Side-chain swaps in a nanobody against a DUF4358 protein

The target is a bacterial DUF4358 domain-containing protein: MVLPDEFISNYYGVDVSTLDEYVFSMSETAVSAETIAILKSKDSGSTDALAASLQTVIDQKRSEMENYLPDQFQIVDKSSVHVEGNYVYLVISEHADSISQIILDGIR

The starting nanobody, numbered sequentially along the chain: QVQLQESGGGLVQAGGSLRLSCAASGRTDGIFSVGWFRQAPGKEREFVATIIWIIDFTYYTDSVKGRFTISRDNAKNTVYLQMNSLKPDDTAVYYCAAIGRKFYFGTSSEDYDYWGQGTQVTVSS

The two are predicted to dock like this:
């Protein structure tokens, strides 16, 4: 589901007022860690904070999946937050490498 | 359920331009991205371009980059493919396709959940 602004701000600490555009979408099922977040910051001064906020998504998903859902834990554990220019993005997926490359190529 | 309807195909001379439209209806609030694919006679369906529905993020296959522009008008639930500098190799049936909220974003036809019926584009030399 695409997350509402109040949830993104209150739960993950993403200050949407610092963003030009953003999408933050997560699986609705507790048995899937699948996530796509693409955040376009208004300026580069916010990207470190945004990256830290997206790191909390990874950390929370890792804790939830550890010892219960090994396939999901694996895709979370290999995930990382990416910063490119004013974009901060995160892909949690078994296809994360290809999706992240498409995002990077689209930014450039 | 999402329904997609392409329009705007036709016959055009090499070097010409054509604009395709993809009108979406039904549960369009579930669309994550919309893309265009094409299939030439005797070939596999291939990716052309994609746009994310709620942000202005686009991606193109190399052979159309700089010539084709994908855009969206969310008020009309419509995605466009502006095709400039058309070549005979661009001749194909063009398909509009959409990814729902599966948290998948890609360029393979298997990534797309909803498909239009296709519109023919023919570029004469």
């Amino acid at each position: 589901m695409v997350l509402p602004d109040e949830f993104i701000s209150n739960y993950y600490g993403v200050d949407v007022s610092t963003l030009d555009e953003y999408v933050f979408s997560m699986s609705e099922t507790a048995v899937s860690a699948e996530t796509i977040a693409i955040l376009k910051s208004k300026d580069s001064g916010s990207t470190d904070a945004l990256a830290a906020s997206l790191q909390t998504v990874i950390d929370q998903k890792r804790s939830e999946m550890e010892n219960y859902l090994p396939d999901q834990f694996q895709i979370v554990d290999k995930s990382s937050v990416h910063v490119e220019g004013n974009y901060v993005y995160l892909v949690i997926s078994e296809h994360a490498d290809s999706i992240s490359q498409i995002i990077l190529d689209g930014i450039r | 359920q999402v329904q997609l309807q392409e329009s705007g195909g036709g016959l055009v001379q090499a070097g010409g331009s054509l604009r395709l439209s993809c009108a979406a209806s039904g549960r369009t609030d579930g669309i994550f991205s919309v893309g265009w694919f094409r299939q030439a006679p005797g070939k596999e369906r291939e990716f052309v371009a994609t746009i994310i529905w709620i942000i202005d993020f686009t991606y193109y296959t190399d052979s159309v980059k700089g010539r084709f522009t994908i855009s969206r008008d969310n008020a009309k639930n419509t995605v466009y493919l502006q095709m400039n500098s058309l070549k005979p190799d661009d001749t194909a049936v063009y398909y509009c396709a959409a990814i729902g909220r599966k948290f998948y974003f890609g360029t393979s036809s298997e990534d797309y959940d909803y498909w239009g019926q296709g519109t023919q584009v023919t570029v004469s030399s």

All structures and effects on binding here are computed rather than measured.

Trial 1 swaps binder Phe32 to Leu in CDR1 and Phe105 to Asp in CDR3. Phe32 rests on target Ile36, and Phe105 on the target's helical Ile99, Ile102 and Ile103. Predicted affinity, set against the starting baseline, comes out far behind. No reliable pose emerges. A charge among three isoleucines is probably costly, though either swap could be responsible.

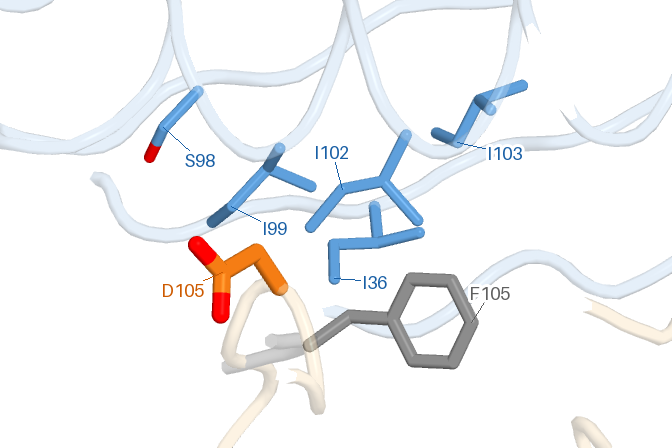
Binder Phe105 to Asp, with the old side chain gray, the new one orange, and target residues including Ile99, Ile102 and Ile103 blue. These views use one predicted model apiece and draw its polar contacts as dashes; only those that persist from model to model count as bonds in the text.

Trial 2 swaps binder Ile55 to Trp in CDR2 and Tyr104 to Gln in CDR3. Ile55 sits against target strand residues Glu21, Tyr22, Val23 and Ile38, while Tyr104 meets target loop residue His95. This binder is predicted to be a much weaker hit than the baseline. Its placement is uncertain. Tryptophan may crowd the strands, or glutamine may give up useful ring packing.

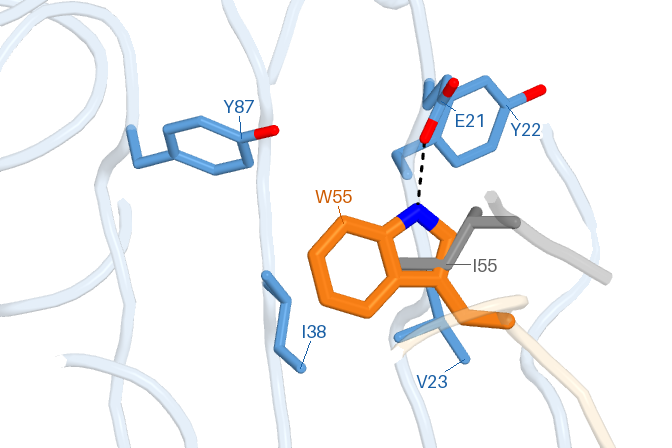
Binder Ile55 to Trp beside target Glu21, Tyr22, Val23 and Ile38.

Trial 3 logs binder Ile54 to Val and Phe57 to Tyr, both in CDR2. Ile54 touches target Val23, and Phe57 lies along target helix residues Ile103, Gly106 and Ile107. Predicted affinity: sharply worsened. The complex has no dependable geometry, leaving open whether the lost carbon or the added hydroxyl matters more on this nonpolar surface.

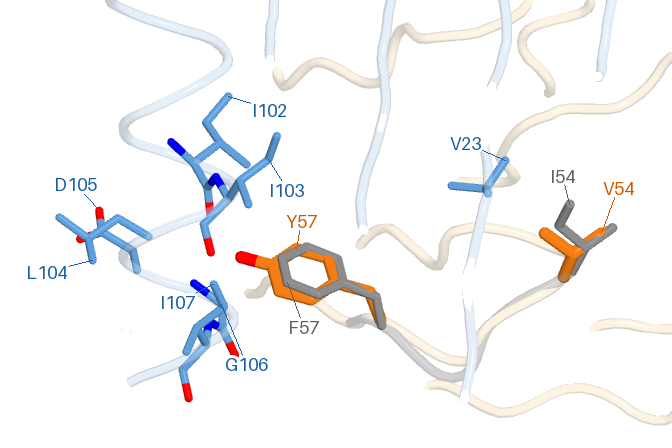
Binder Ile54 to Val and Phe57 to Tyr near target Val23, Ile103, Gly106 and Ile107.

Trial 4 swaps binder Tyr59 to Asp in CDR2. The tyrosine leans on target helix residues Ile102 and Asp105. The outcome is a large loss of predicted binding, without a trustworthy pose. Aspartate likely leaves the isoleucine uncovered and brings two negative charges close together.

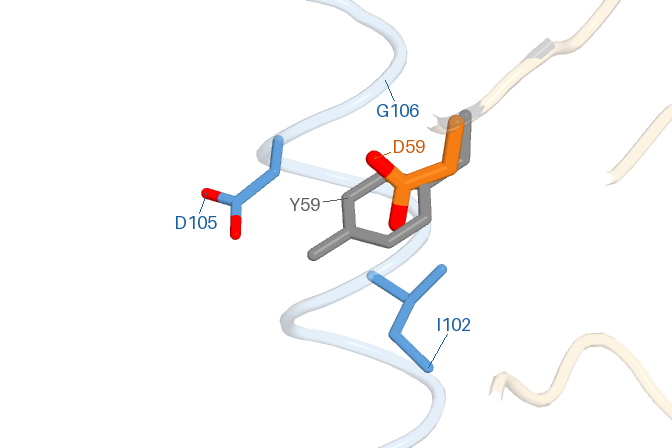
Binder Tyr59 to Asp opposite target Ile102, Asp105 and Gly106.

Trial 5 swaps binder Phe103 to Tyr and Phe105 to Thr in CDR3. Phe103 contacts target Ser25, Met26, Ser27 and Glu34, where strand meets loop, and Phe105 covers the helical isoleucines. Computed affinity falls far behind the baseline. No clear binding mode appears. Threonine may be too small and polar to cover the helix, but its effect cannot be separated from the tyrosine's.

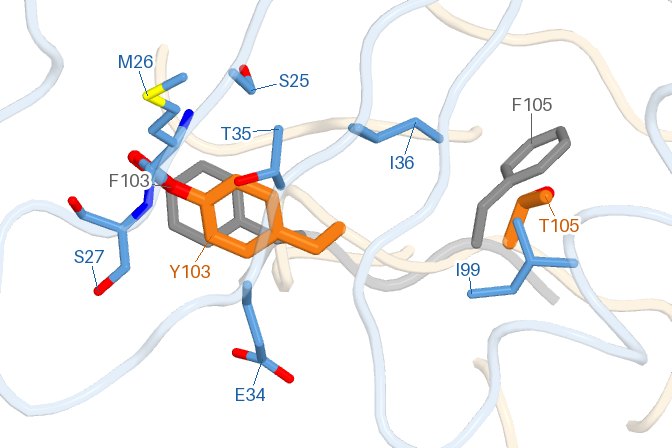
Binder Phe103 to Tyr and Phe105 to Thr with target Ser25, Met26, Glu34 and Ile99.

Trial 6 swaps binder Tyr59 to Asn, replacing the ring against target Ile102 and Asp105 with a neutral amide. The variant is modelled as a far weaker hit than the baseline, and its position is unresolved. Since asparagine also fares badly, repulsion alone is unlikely to explain the aspartate result. The shared problem is probably the missing ring.

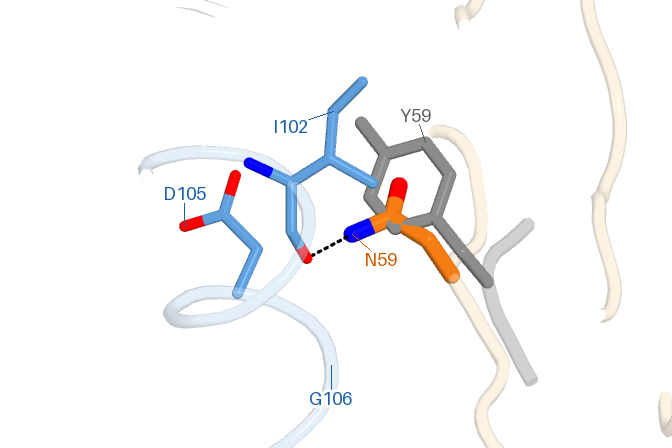
Binder Tyr59 to Asn facing target Ile102, Asp105 and Gly106.

Trial 7 logs binder Asp56 to Thr in CDR2 and Phe103 to Leu. Asp56 makes a backbone hydrogen bond with target Glu21, and Phe103 touches target Ser25 through Ser27 and Glu34. Predicted affinity: improved. Both swaps enter the baseline. Thr56 only grazes Glu21. Leu103 leaves Ser27, reaches target Thr35 and Ile36, and forms a backbone hydrogen bond with Glu34. Binder Phe57 also gains target Tyr87, and binder Tyr104 gains target Ile99. Leucine may fit the strands more closely, and removing a negative charge near Glu21 may help, but neither swap is isolated.

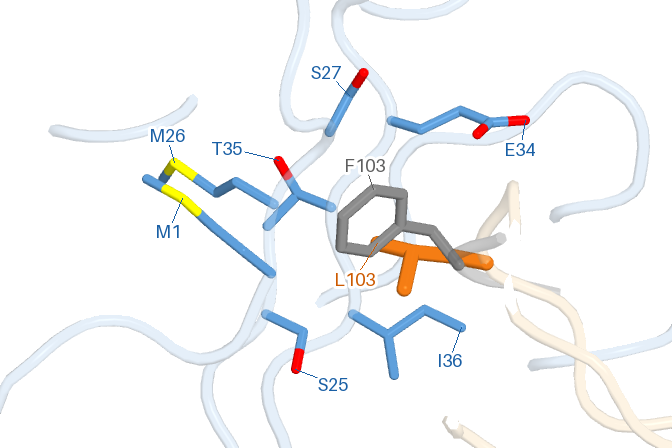
Binder Phe103 to Leu among target Ser25, Met26, Glu34, Thr35 and Ile36.

Trial 8 swaps binder Ile54 to Thr and Phe57 to Asn. Ile54 now touches target Val2 and Val23, while Phe57 spans target Ile38, Tyr87, Ile103, Gly106 and Ile107. The outcome is a steep loss of computed binding. The nanobody cannot be placed reliably. Both swaps put polar groups against largely hydrophobic partners, which probably offer little in return for shedding water.

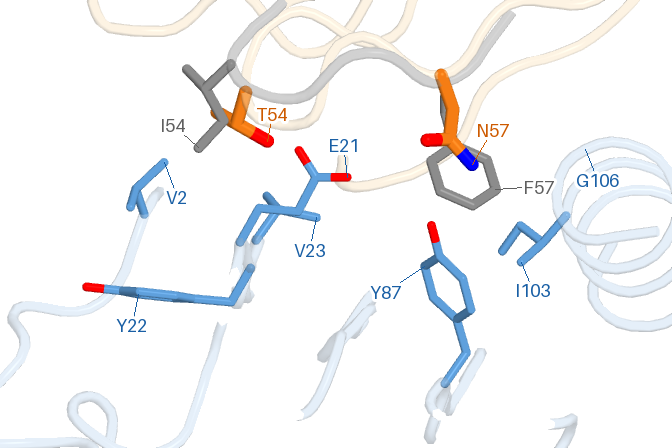
Binder Ile54 to Thr and Phe57 to Asn near target Val2, Val23, Tyr87 and Ile103.

Trial 9 swaps binder Phe32 to Trp and, in CDR3, Thr107 to Trp. Phe32 lies against target Ser25 and Ile36, and Thr107 only brushes target Ile102. Expected affinity comes out far below the baseline's, with no convincing pose. One or both indole rings may be too bulky for the available space.

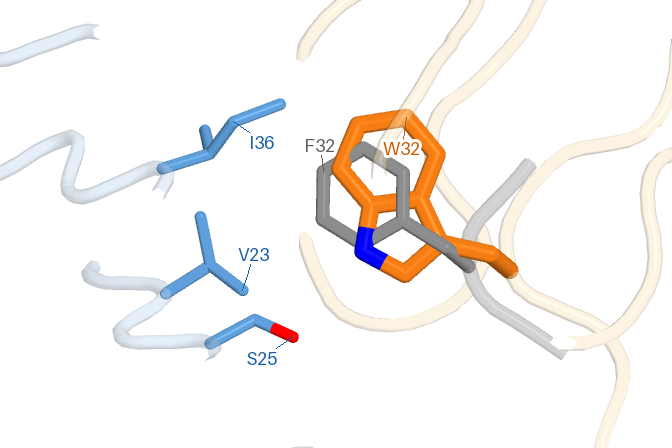
Binder Phe32 to Trp beside target Val23, Ser25 and Ile36.

Trial 10 swaps binder Leu103 to His and Asp111 to Thr, both in CDR3. Leu103 nestles against target Ser25, Met26 and Glu34 through Ile36, while Asp111 touches and hydrogen bonds to target His95. The prediction is a much weaker hit than the baseline. His103 now meets His95 in place of leucine's partners, and Thr111 has no lasting contact. Binder Phe32 trades target Ser25 for Val23, and binder Thr56 gains hydrogen bonding to target Glu21, but binder Ile54 and Phe57 lose target Val23 and Tyr87, respectively. The nanobody seems to shift into a poorer fit, which either swap could cause.

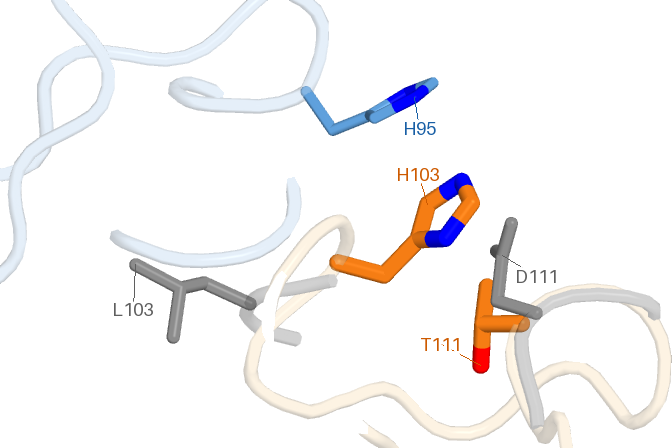
Binder Leu103 to His and Asp111 to Thr with target His95.

Trial 11 logs binder Ile55 to Ala and Phe105 to Tyr. Ile55 covers target Tyr22, Val23 and Ile38, and Phe105 presses on target Ile102 and Ile103. Modelled affinity: greatly worsened. The pose is too doubtful to read contacts from. Alanine may leave a gap over the strands, and the new hydroxyl may lack a partner among the isoleucines.

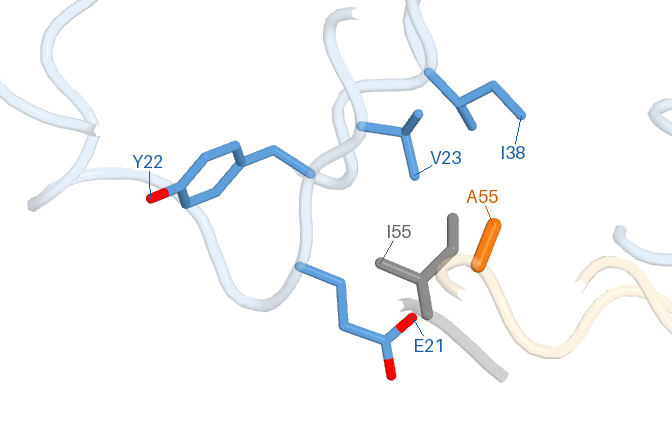
Binder Ile55 to Ala by target Glu21, Tyr22, Val23 and Ile38.

Trial 12 swaps binder Ile52 to Leu in CDR2, where the isoleucine makes only glancing contact with target Ile38. The outcome is a gain in predicted binding, and Leu52 joins the baseline. It lightly brushes target Val23 and Ile38. Such faint contacts do not explain the gain, though different branching might help the loop settle.

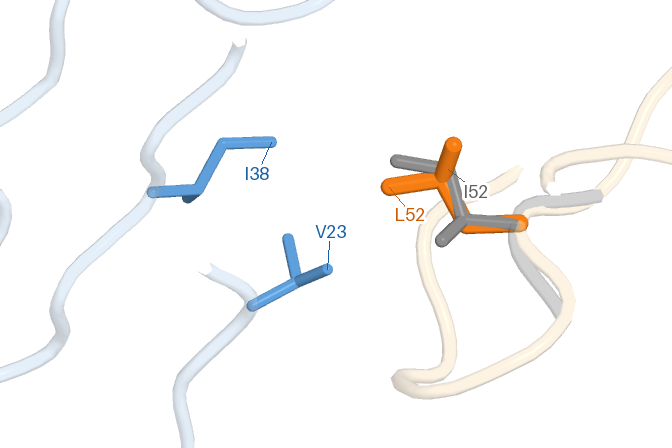
Binder Ile52 to Leu near target Val23 and Ile38.

Trial 13 swaps binder Phe57 to Ile. The ring bridges target strand residues Ile38 and Tyr87 and helix residues Ile103, Gly106 and Ile107. Predicted affinity comes out about even with the baseline, which stays unchanged. Ile57 keeps Ile38, Ile103 and Gly106. Binder Phe105 picks up target Ile103, a contact the current baseline lacks, while binder Leu103 loses its backbone hydrogen bond to target Glu34 and binder Tyr104 leaves target His95. A smaller hydrophobic side chain appears sufficient here.

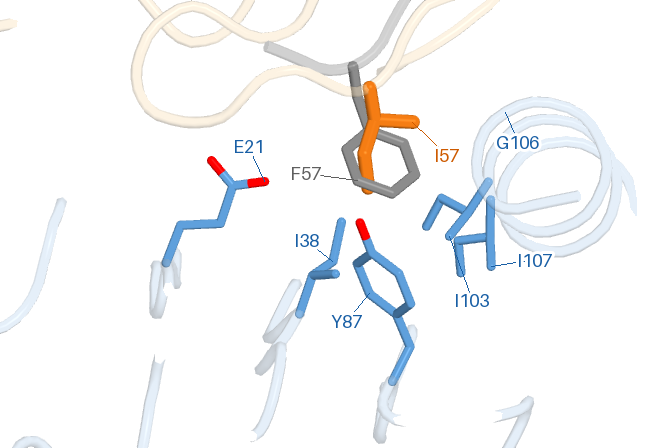
Binder Phe57 to Ile among target Ile38, Tyr87, Ile103, Gly106 and Ile107.

Trial 14 pairs binder Phe57 to Ile with binder Ile99 to Val in CDR3. Phe57 bridges the same strands and helix, and the binder's Ile99 has no consistent target contact. This binder is predicted to be a stronger hit than the baseline, and both swaps carry forward. Ile57 touches target Ile38 and Gly106, binder Phe105 gains target Ile103, and Val99 still has no steady partner on the target. Because Ile57 alone changes little, the gain points to Val99, by itself or in combination. Its effect is presumably indirect, perhaps through loop shape.

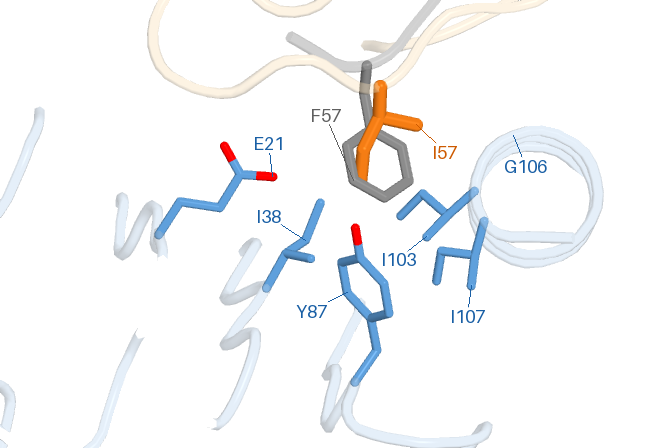
Binder Phe57 to Ile with target Ile38, Tyr87, Ile103 and Gly106.

Trial 15 logs binder Phe105 to Lys, where the ring covers target Ile102 and Ile103. Computed affinity: severely worsened. No credible pose remains. This lone swap shows that the position matters in the predictions, probably because a flexible, charged side chain replaces a flat hydrophobic face poorly. That reading also fits the aspartate, threonine and tyrosine variants.

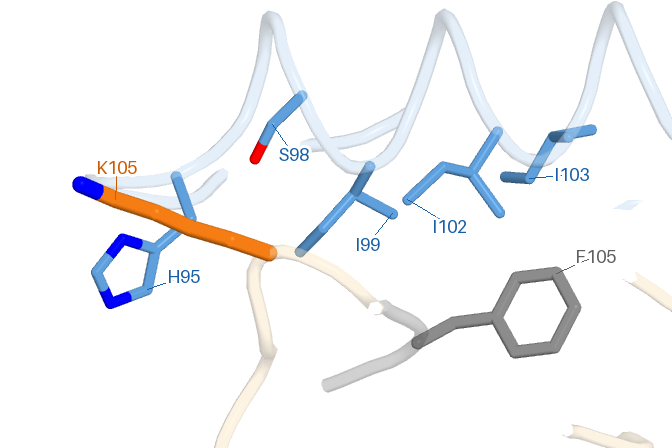
Binder Phe105 to Lys opposite target Ile99, Ile102 and Ile103.

Trial 16 swaps binder Thr58 to Leu in CDR2 and Tyr104 to Val. Thr58 skims target Gly106, and Tyr104 rests on target His95 and Ile99. The outcome is a large loss of expected binding. Leu58 still only skims Gly106, and Val104 scarcely reaches target Ile36 and Ile99. Binder Ile57 gains target Tyr87, but binder Ile54 loses target Val23. Valine is likely too short to replace the ring, although Leu58 may share the blame.

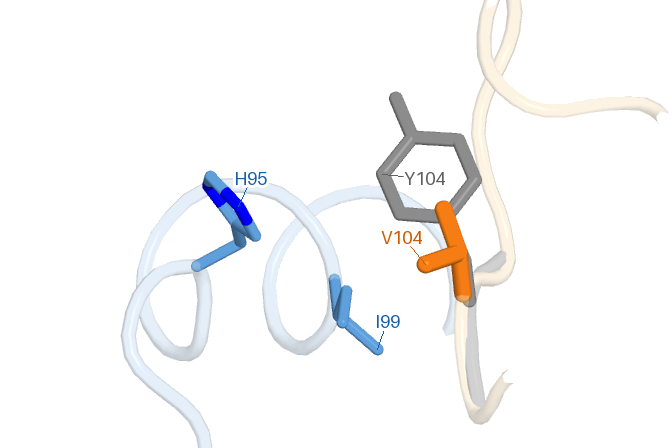
Binder Tyr104 to Val beside target His95 and Ile99.

The best design comes from trial 14 and is predicted to bind far better than the start. It carries Ile52 to Leu, Asp56 to Thr, Phe57 to Ile, Ile99 to Val and Phe103 to Leu.

Its sequence: QVQLQESGGGLVQAGGSLRLSCAASGRTDGIFSVGWFRQAPGKEREFVATILWIITITYYTDSVKGRFTISRDNAKNTVYLQMNSLKPDDTAVYYCAAVGRKLYFGTSSEDYDYWGQGTQVTVSS

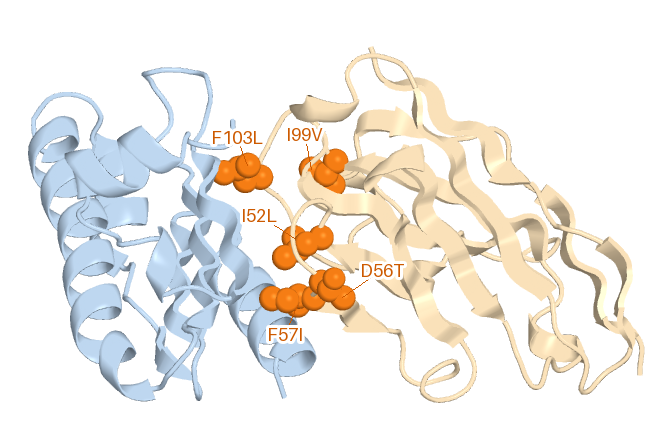
The final complex, with the target pale blue, the binder pale orange and side chains that differ from the start as orange spheres.

The predictions favor a binder that spreads well-fitted hydrophobic side chains across the target's strands and neighboring helix. On the strand side, binder Phe32 covers target Ser25 and Ile36, binder Ile54 and Ile55 gather around target Val23, and binder Leu103 fits against target Ser25, Met26 and Glu34 through Ile36. Binder position 57, between target Ile38 and Gly106, accepts isoleucine or phenylalanine. The helix side favors aromatic rings: binder Tyr59 on target Ile102 and Asp105, binder Tyr104 on target His95 and Ile99, and binder Phe105 on target Ile102 and Ile103. Conservative swaps just outside the main contacts, as at binder positions 52 and 99, can add predicted affinity.

The clearest things to avoid are short polar side chains at binder position 59 and charge at 105. Paired swaps also argue, less firmly, against adding polarity at binder positions 54, 57 and 103, shrinking 54, 55 or 104, and placing tryptophan at 32, 55 or 107.